# Sequence changes in a minibinder designed against TsaE

The target was the bacterial tRNA threonylcarbamoyladenosine biosynthesis protein TsaE.

Target sequence: MITTTCSMESEVYSSCSEDETHAVAAHFASRLEKGDIVTLSGDLGAGKTEFVRGICNYFDVEDIVSSPTFSIINVYTGRFRSGDAVRIVHVDLYRLKSKDELKTIGLEEWLALPDAIKLIEWPEKANGFLSQQHYHVEIRTLPGLEDRRKICISVVNAPCLGHVQK

Starting minibinder sequence: SIRYVIPDMKKGIIYYIEMEEDGNFRVASDNEITEEDAENAFREVLIIDEELNKQIEIDGVSEEYDEDGRRYFTVRVRRKPQ

Predicted structure:
Amino acid sequence: MITTTCSMESEVYSSCSEDETHAVAAHFASRLEKGDIVTLSGDLGAGKTEFVRGICNYFDVEDIVSSPTFSIINVYTGRFRSGDAVRIVHVDLYRLKSKDELKTIGLEEWLALPDAIKLIEWPEKANGFLSQQHYHVEIRTLPGLEDRRKICISVVNAPCLGHVQK
Amino acid sequence: SIRYVIPDMKKGIIYYIEMEEDGNFRVASDNEITEEDAENAFREVLIIDEELNKQIEIDGVSEEYDEDGRRYFTVRVRRKPQ
Repeated sequence: MITTTCSMESEVYSSCSEDETHAVAAHFASRLEKGDIVTLSGDLGAGKTEFVRGICNYFDVEDIVSSPTFSIINVYTGRFRSGDAVRIVHVDLYRLKSKDELKTIGLEEWLALPDAIKLIEWPEKANGFLSQQHYHVEIRTLPGLEDRRKICISVVNAPCLGHVQK
Repeated sequence: SIRYVIPDMKKGIIYYIEMEEDGNFRVASDNEITEEDAENAFREVLIIDEELNKQIEIDGVSEEYDEDGRRYFTVRVRRKPQ
């Protein structure tokens, strides 16, 4: 028997500017709920933090949003369109070098927060910590097209309809 | 399945592009669009999806209408020569 978790949805976006990246991020953010996890991958300078800013703009975050490369974790206060408050946990794993460091910062506890949205930059550093269903955002630059980005958004570790795992 | 979402911020239009079962592509939007708009939106797909661009080329564009009378376009494609 083959045990699998299938990603059922993918959307591919084009962006030609920071403003378009923010618009894509806001469109995506409209589907987010408390407890959701979003991982963001891409090379340095690809636009991960700009995408996070777009999400935070959607939630009316008033904090200054910047990559938490040195602090590792920033926590922002935002609001759903309903007016309900939401915490946004912004994690940047770029500087982490080992699984022991991940345990020291309490990554599992942060990921488990049921009332926060978690935004994780450099999720490949957290291999083994991300077993739950989450969104993955991959941002790629295009060779020779300085301002263009390909932004792929998919659901990871979603249960497959019609597939039973026992 | 893959859905491409192509914004045009100058026009305030978002194009939704999906491959149909026959391998051609449907281009739709919530706004009125032209044949040229649909072709240009699909060319953006070919710019951002290098693997697709290696395999296919545009063979034509057809205007069509859905059940609600909204205009959409089918971009017909053919395989590129090796």

Every structure and effect described here came from a computer model's assessment of the complex, not from measurement.

## Round 1: I56→V

The change I56→V, in the binder's fourth strand, was predicted to be tolerated, with no clear gain or loss. The model could not place the starting design reliably on TsaE, and the valine, one carbon smaller than isoleucine, made no consistent contact with the target. The starting design remained the parent, the design on which further changes were made.

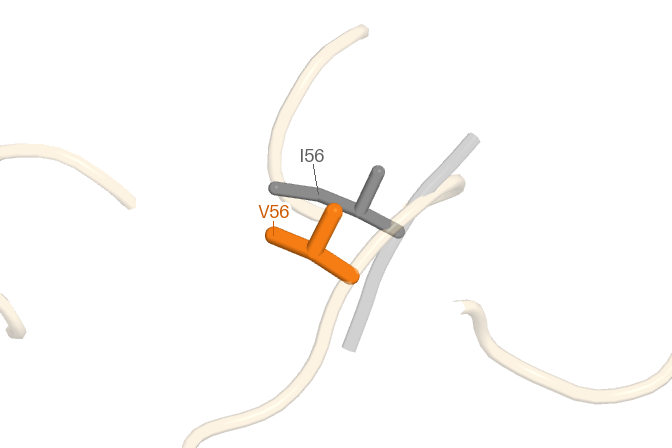
I56→V, with the old side chain in gray and the new one in orange; target residues, blue in close-ups, are too distant to appear here. In every panel, a dashed line is a polar contact in that particular model; the text counts only contacts that most of the models share.

## Round 2: I6→L

Predicted binding was weaker with I6→L, in the binder's first strand, and the change was dropped. Neither version had a dependable placement, so contacts could not explain the result. Leucine generally favors strands less than the β-branched isoleucine, which may have contributed.

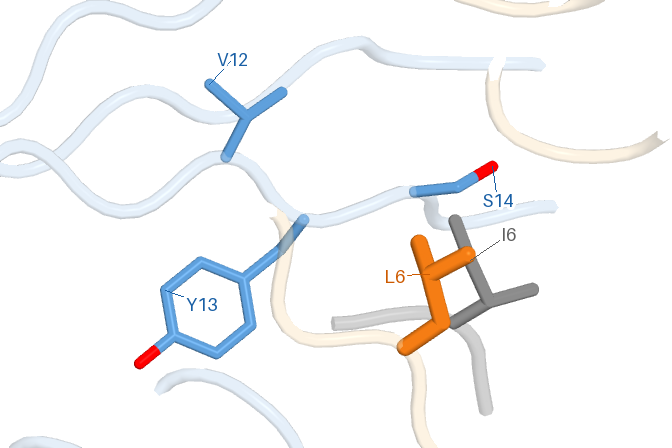
I6→L, shown with target residues V12, Y13 and S14.

## Round 3: E44→W

With E44→W, in its first helix, the binder was less likely to bind, by the model. A negatively charged side chain gave way to a bulky aromatic one, but the binder's position was uncertain before and after, and no particular interaction could be blamed. The parent kept E44.

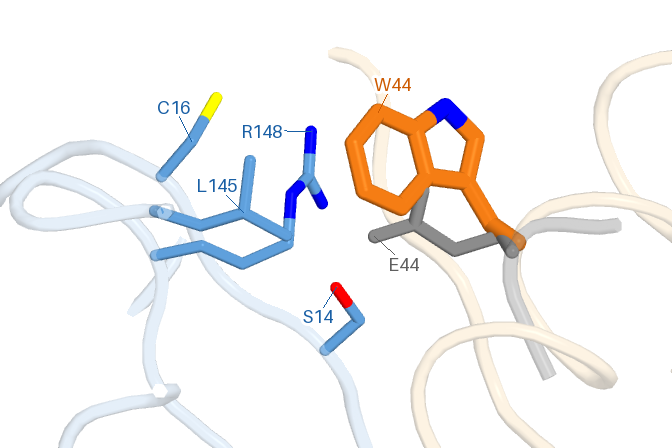
E44→W, shown with target residues S14, C16, L145 and R148.

## Round 4: D49→N

The binder loop change D49→N was predicted to be damaging and was not kept. Asparagine is about the size of aspartate but lacks its negative charge. That charge may have mattered, although neither design docked reliably enough to identify a partner for it.

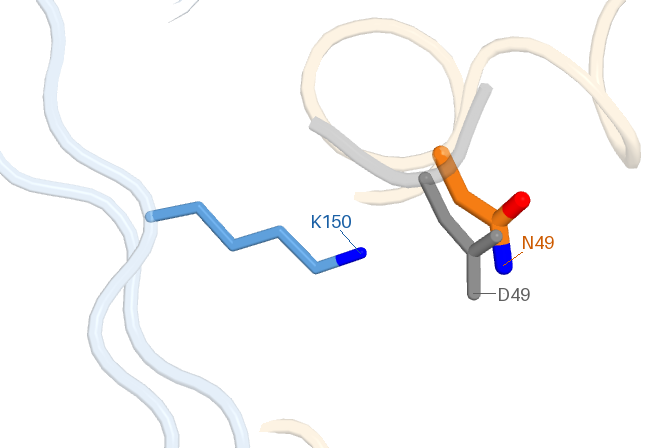
D49→N, shown with target residue K150.

## Round 5: Y4→M

The design carrying Y4→M was predicted to bind worse than the parent, which stayed in place. The change exchanged an aromatic ring in the binder's first strand for a flexible, sulfur-containing chain. With both complexes uncertain, the cause remained unresolved.

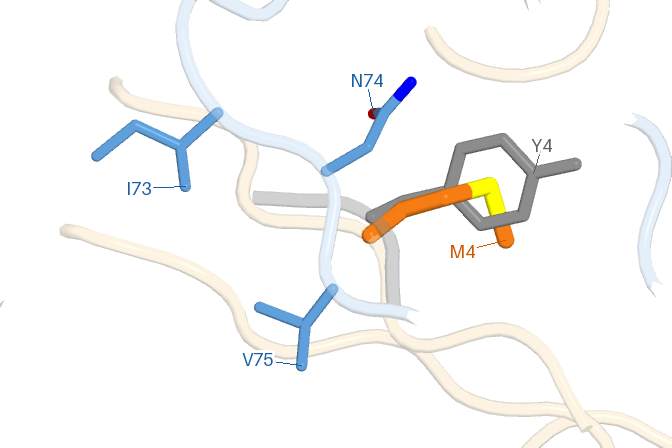
Y4→M, with the old binder overlaid on the new pose and target residues I73, N74 and V75 drawn.

## Round 6: V5→E

V5→E, also in the binder's first strand, weakened predicted binding and was discarded. No trustworthy contacts were available for either residue. Glutamate is charged and less suited to strands than valine, so the position may have needed a nonpolar, strand-forming side chain.

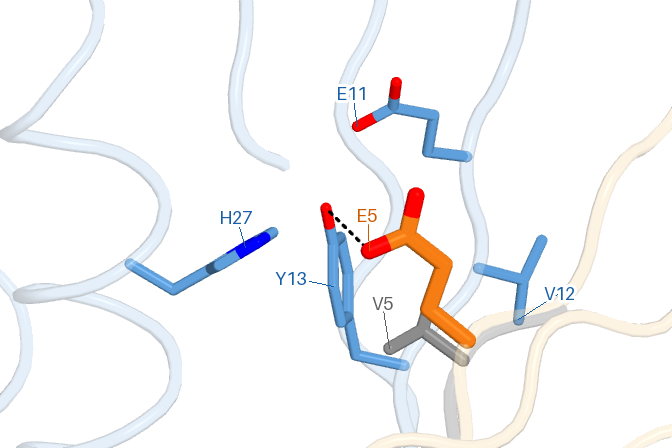
V5→E, shown with target residues E11, V12, Y13 and H27.

## Round 7: V5→P

At the same binder position, V5→P was predicted to be damaging, and valine was retained. The model again settled on no clear binding arrangement. Proline lacks the backbone amide hydrogen used in strand pairing, which offered a plausible but unconfirmed explanation.

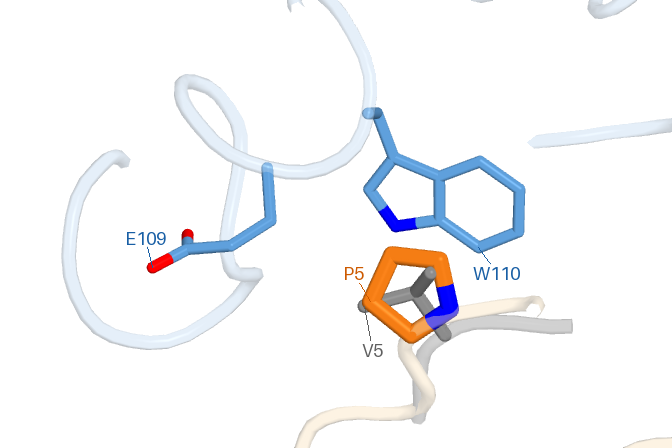
V5→P, with the old binder overlaid on the new pose and target residues E109 and W110 drawn.

## Round 8: R3→A

The model judged the binder less likely to bind after R3→A, and the parent was unchanged. Alanine removed a long, positively charged side chain from the first strand. Neither design was placed well enough to show whether length, charge or strand preference was responsible.

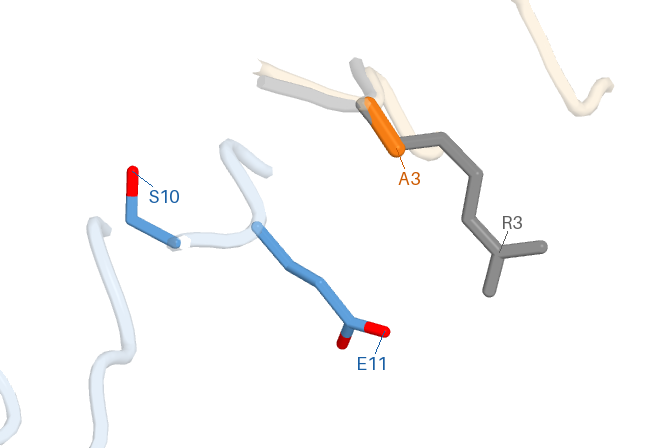
R3→A, shown with target residues S10 and E11.

## Round 9: E44→Y

E44→Y gave weaker predicted binding and was set aside. The geometry of the complex remained doubtful, leaving no contacts to compare. Tyrosine and tryptophan had now both fared worse than glutamate, suggesting that this position in the binder's helix preferred an acidic group to an aromatic ring.

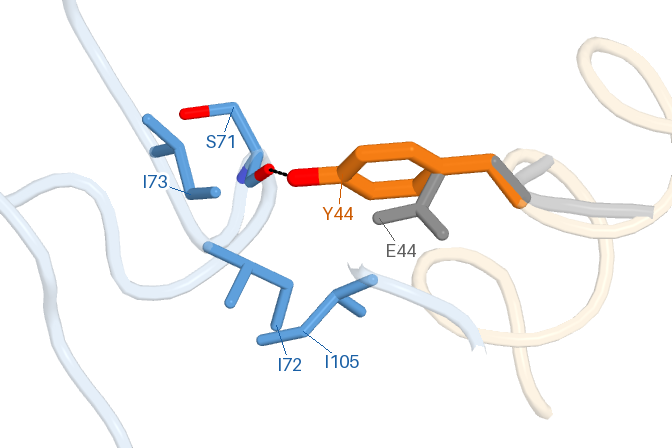
E44→Y, with the old binder overlaid on the new pose and target residues S71, I72, I73 and I105 drawn.

## Round 10: D49→E

Predicted binding was stronger with D49→E, and this design became the parent. Where the starting design had lacked a reliable placement, the binder now adopted a defined one, with its loop residue E49 forming a salt bridge to target K150.

Glutamate carries the same charge as aspartate on a chain one methylene longer. The added reach probably allowed the carboxylate to meet the lysine's positive amino group. The asparagine tried earlier had offered neither that reach nor the charge.

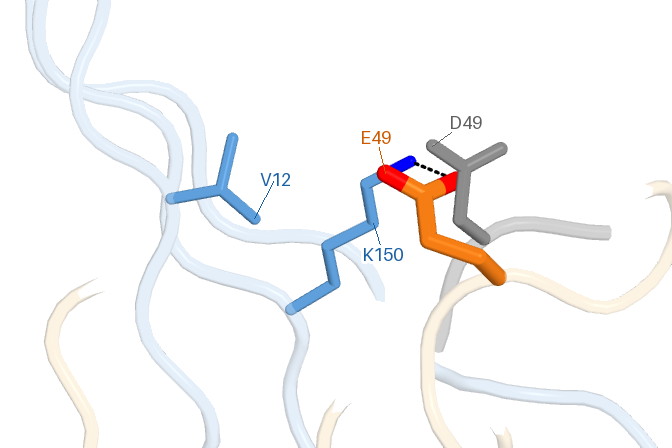
D49→E, shown with target residues V12 and K150.

## Round 11: V5→I

V5→I was predicted to be advantageous and was carried forward together with E49. In the parent, binder V5 lay against target E11 and Y13, and its main chain was hydrogen-bonded to that of target V12. Isoleucine preserved these interactions and also reached H27, on a target helix.

The extra carbon appeared to extend the packing from the target's strand to its helix while keeping the β-branched shape that suits strand pairing. This reading also fitted the poorer results for glutamate and proline, although those had been tested on the starting design.

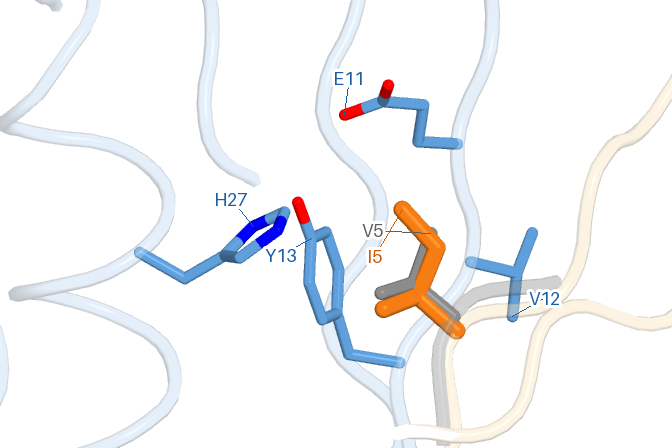
V5→I, shown with target residues E11, V12, Y13 and H27.

## Round 12: R3→I

The binder was predicted to bind worse with R3→I, so the parent kept arginine. Both residues made main-chain hydrogen bonds with target S10 and V12, and the contacts therefore did not account for the difference. Since alanine had also been unfavorable, a long polar or positive side chain may have better suited this position near the acidic target residue E11.

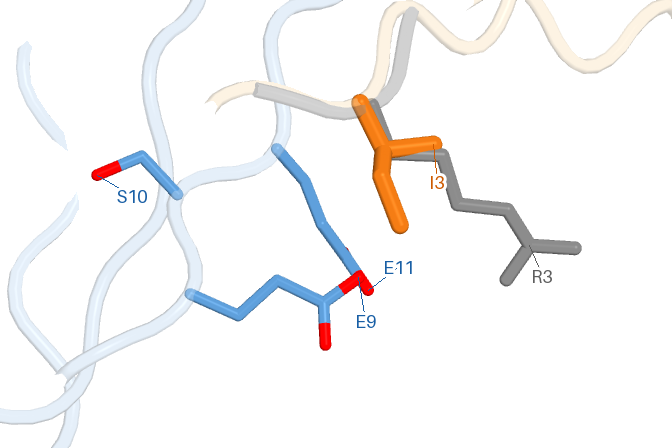
R3→I, shown with target residues E9, S10 and E11.

## Round 13: E49→Q

E49→Q made binding less likely, by the model, and was not adopted. The salt bridge from this binder loop to target K150 became a hydrogen bond. New contacts appeared elsewhere without making up the loss: binder R3 formed a salt bridge with target E11, binder I5 gained a backbone hydrogen bond to target S14, and binder P7 settled against the same serine.

Glutamine has about the length of glutamate but no charge. Taken with the aspartate and asparagine results, this suggested that pairing with target K150 benefited from both reach and negative charge.

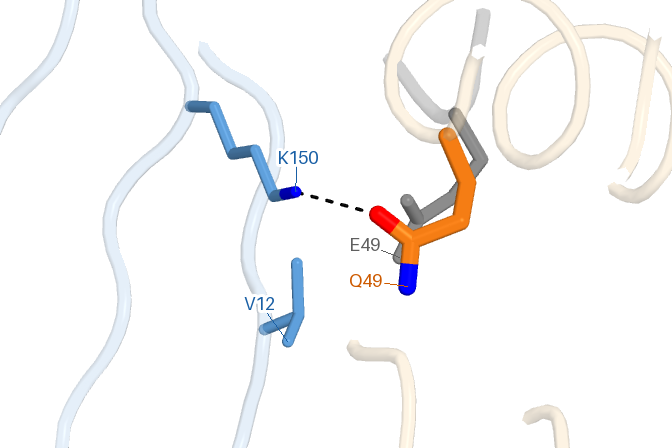
E49→Q, shown with target residues V12 and K150.

## Round 14: I48→W

Predicted binding was far weaker after I48→W, in the binder's first helix, and the change was rejected. The parent's I48 nestled against target S14, L142 and K150. With tryptophan there, the model could no longer position the binder with confidence. The large, rigid indole was probably too bulky for the space that isoleucine occupied, though the uncertain structure could not establish a clash.

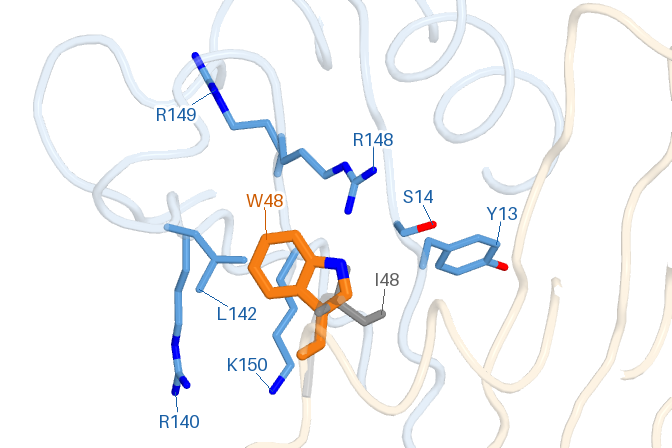
I48→W, shown with target residues including S14, L142, R148 and K150.

## Round 15: P7→I

With P7→I, in the first strand, the binder was predicted to bind far better, and it became the new parent. Proline had only grazed target S14, E20 and V24. Isoleucine packed against Y13 on the target's strand and A23, V24 and H27 on its helix. Elsewhere, binder I48 gained a contact with target R148.

The branched hydrocarbon side chain seemed to fill a largely nonpolar patch that the compact proline ring had left mostly uncovered. Removing proline may also have made the binder's strand more regular, and this change alone could not separate the two effects.

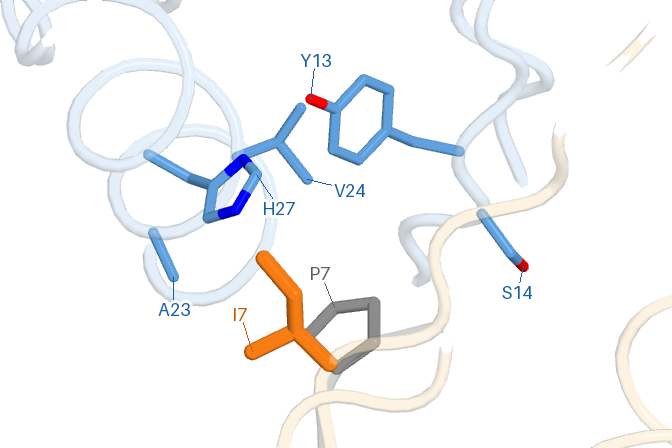
P7→I, shown with target residues Y13, S14, A23, V24 and H27.

## Round 16: I7→Y

I7→Y was predicted to be severely damaging, and the parent retained isoleucine. Tyrosine kept the contact with target A23 but lost those with Y13, V24 and H27, while binder I5 also lost its contact with target H27. The long, flat ring probably could not fit between the target's strand and helix, and disturbed the neighboring packing. Alongside the proline result, this pointed to a preference for a medium-sized aliphatic side chain.

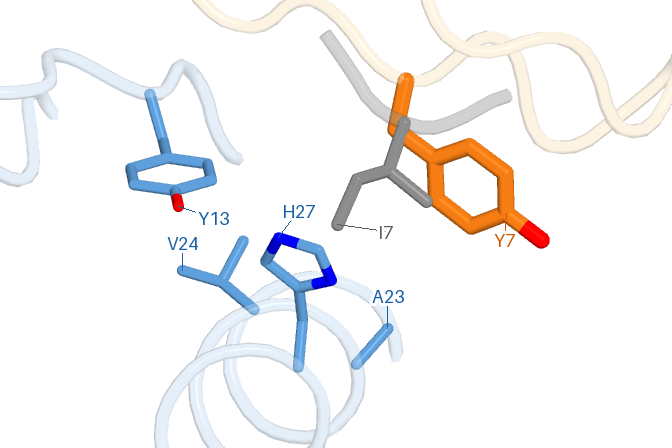
I7→Y, shown with target residues Y13, A23, V24 and H27.

## The design combining V5→I, P7→I and D49→E

The best design was the one obtained in round 15, which carried D49→E, V5→I and P7→I. It was predicted to bind far better than the starting design, and its interface was modelled with confidence.

Final sequence: SIRYIIIDMKKGIIYYIEMEEDGNFRVASDNEITEEDAENAFREVLIIEEELNKQIEIDGVSEEYDEDGRRYFTVRVRRKPQ

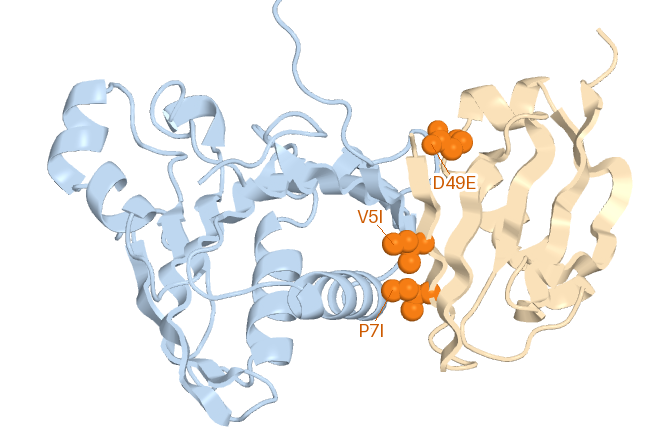
The whole final complex, with TsaE in pale blue, the binder in pale orange and the side chains from V5→I, P7→I and D49→E as orange spheres.

## What the predictions favored against TsaE

The predictions favored a binder strand paired with the target strand that contains S10 and V12. Binder S1, R3 and I5 supplied the backbone hydrogen bonds, and binder I2 and Y4 rested against target V12. Along this strand, alanine or isoleucine in place of R3 was unfavorable. So were methionine at position 4 and leucine at position 6, although these two were tested only on the poorly placed starting design.

The surface formed by target Y13, A23, V24 and H27 was best matched by medium-sized, branched, nonpolar side chains, with isoleucine preferred at binder positions 5 and 7. The model disfavored proline at either position, glutamate at 5 and especially tyrosine at 7. Nearby, binder M9 lay against target D19, E20 and A23, and binder Y16 hydrogen-bonded to target H27, but neither was varied.

Around target R148 and K150, the predictions favored acidic residues flanking aliphatic ones. Binder E44 formed a salt bridge with target R148, which binder I47 also touched, and binder I48 sat among target S14, L142, R148 and K150. At binder position 49, glutamate paired with target K150 and was preferred to both the shorter acid and the neutral amides. Aromatic replacements for binder E44 were unfavorable in the starting design, and tryptophan in place of binder I48 was among the changes the predictions most strongly disfavored.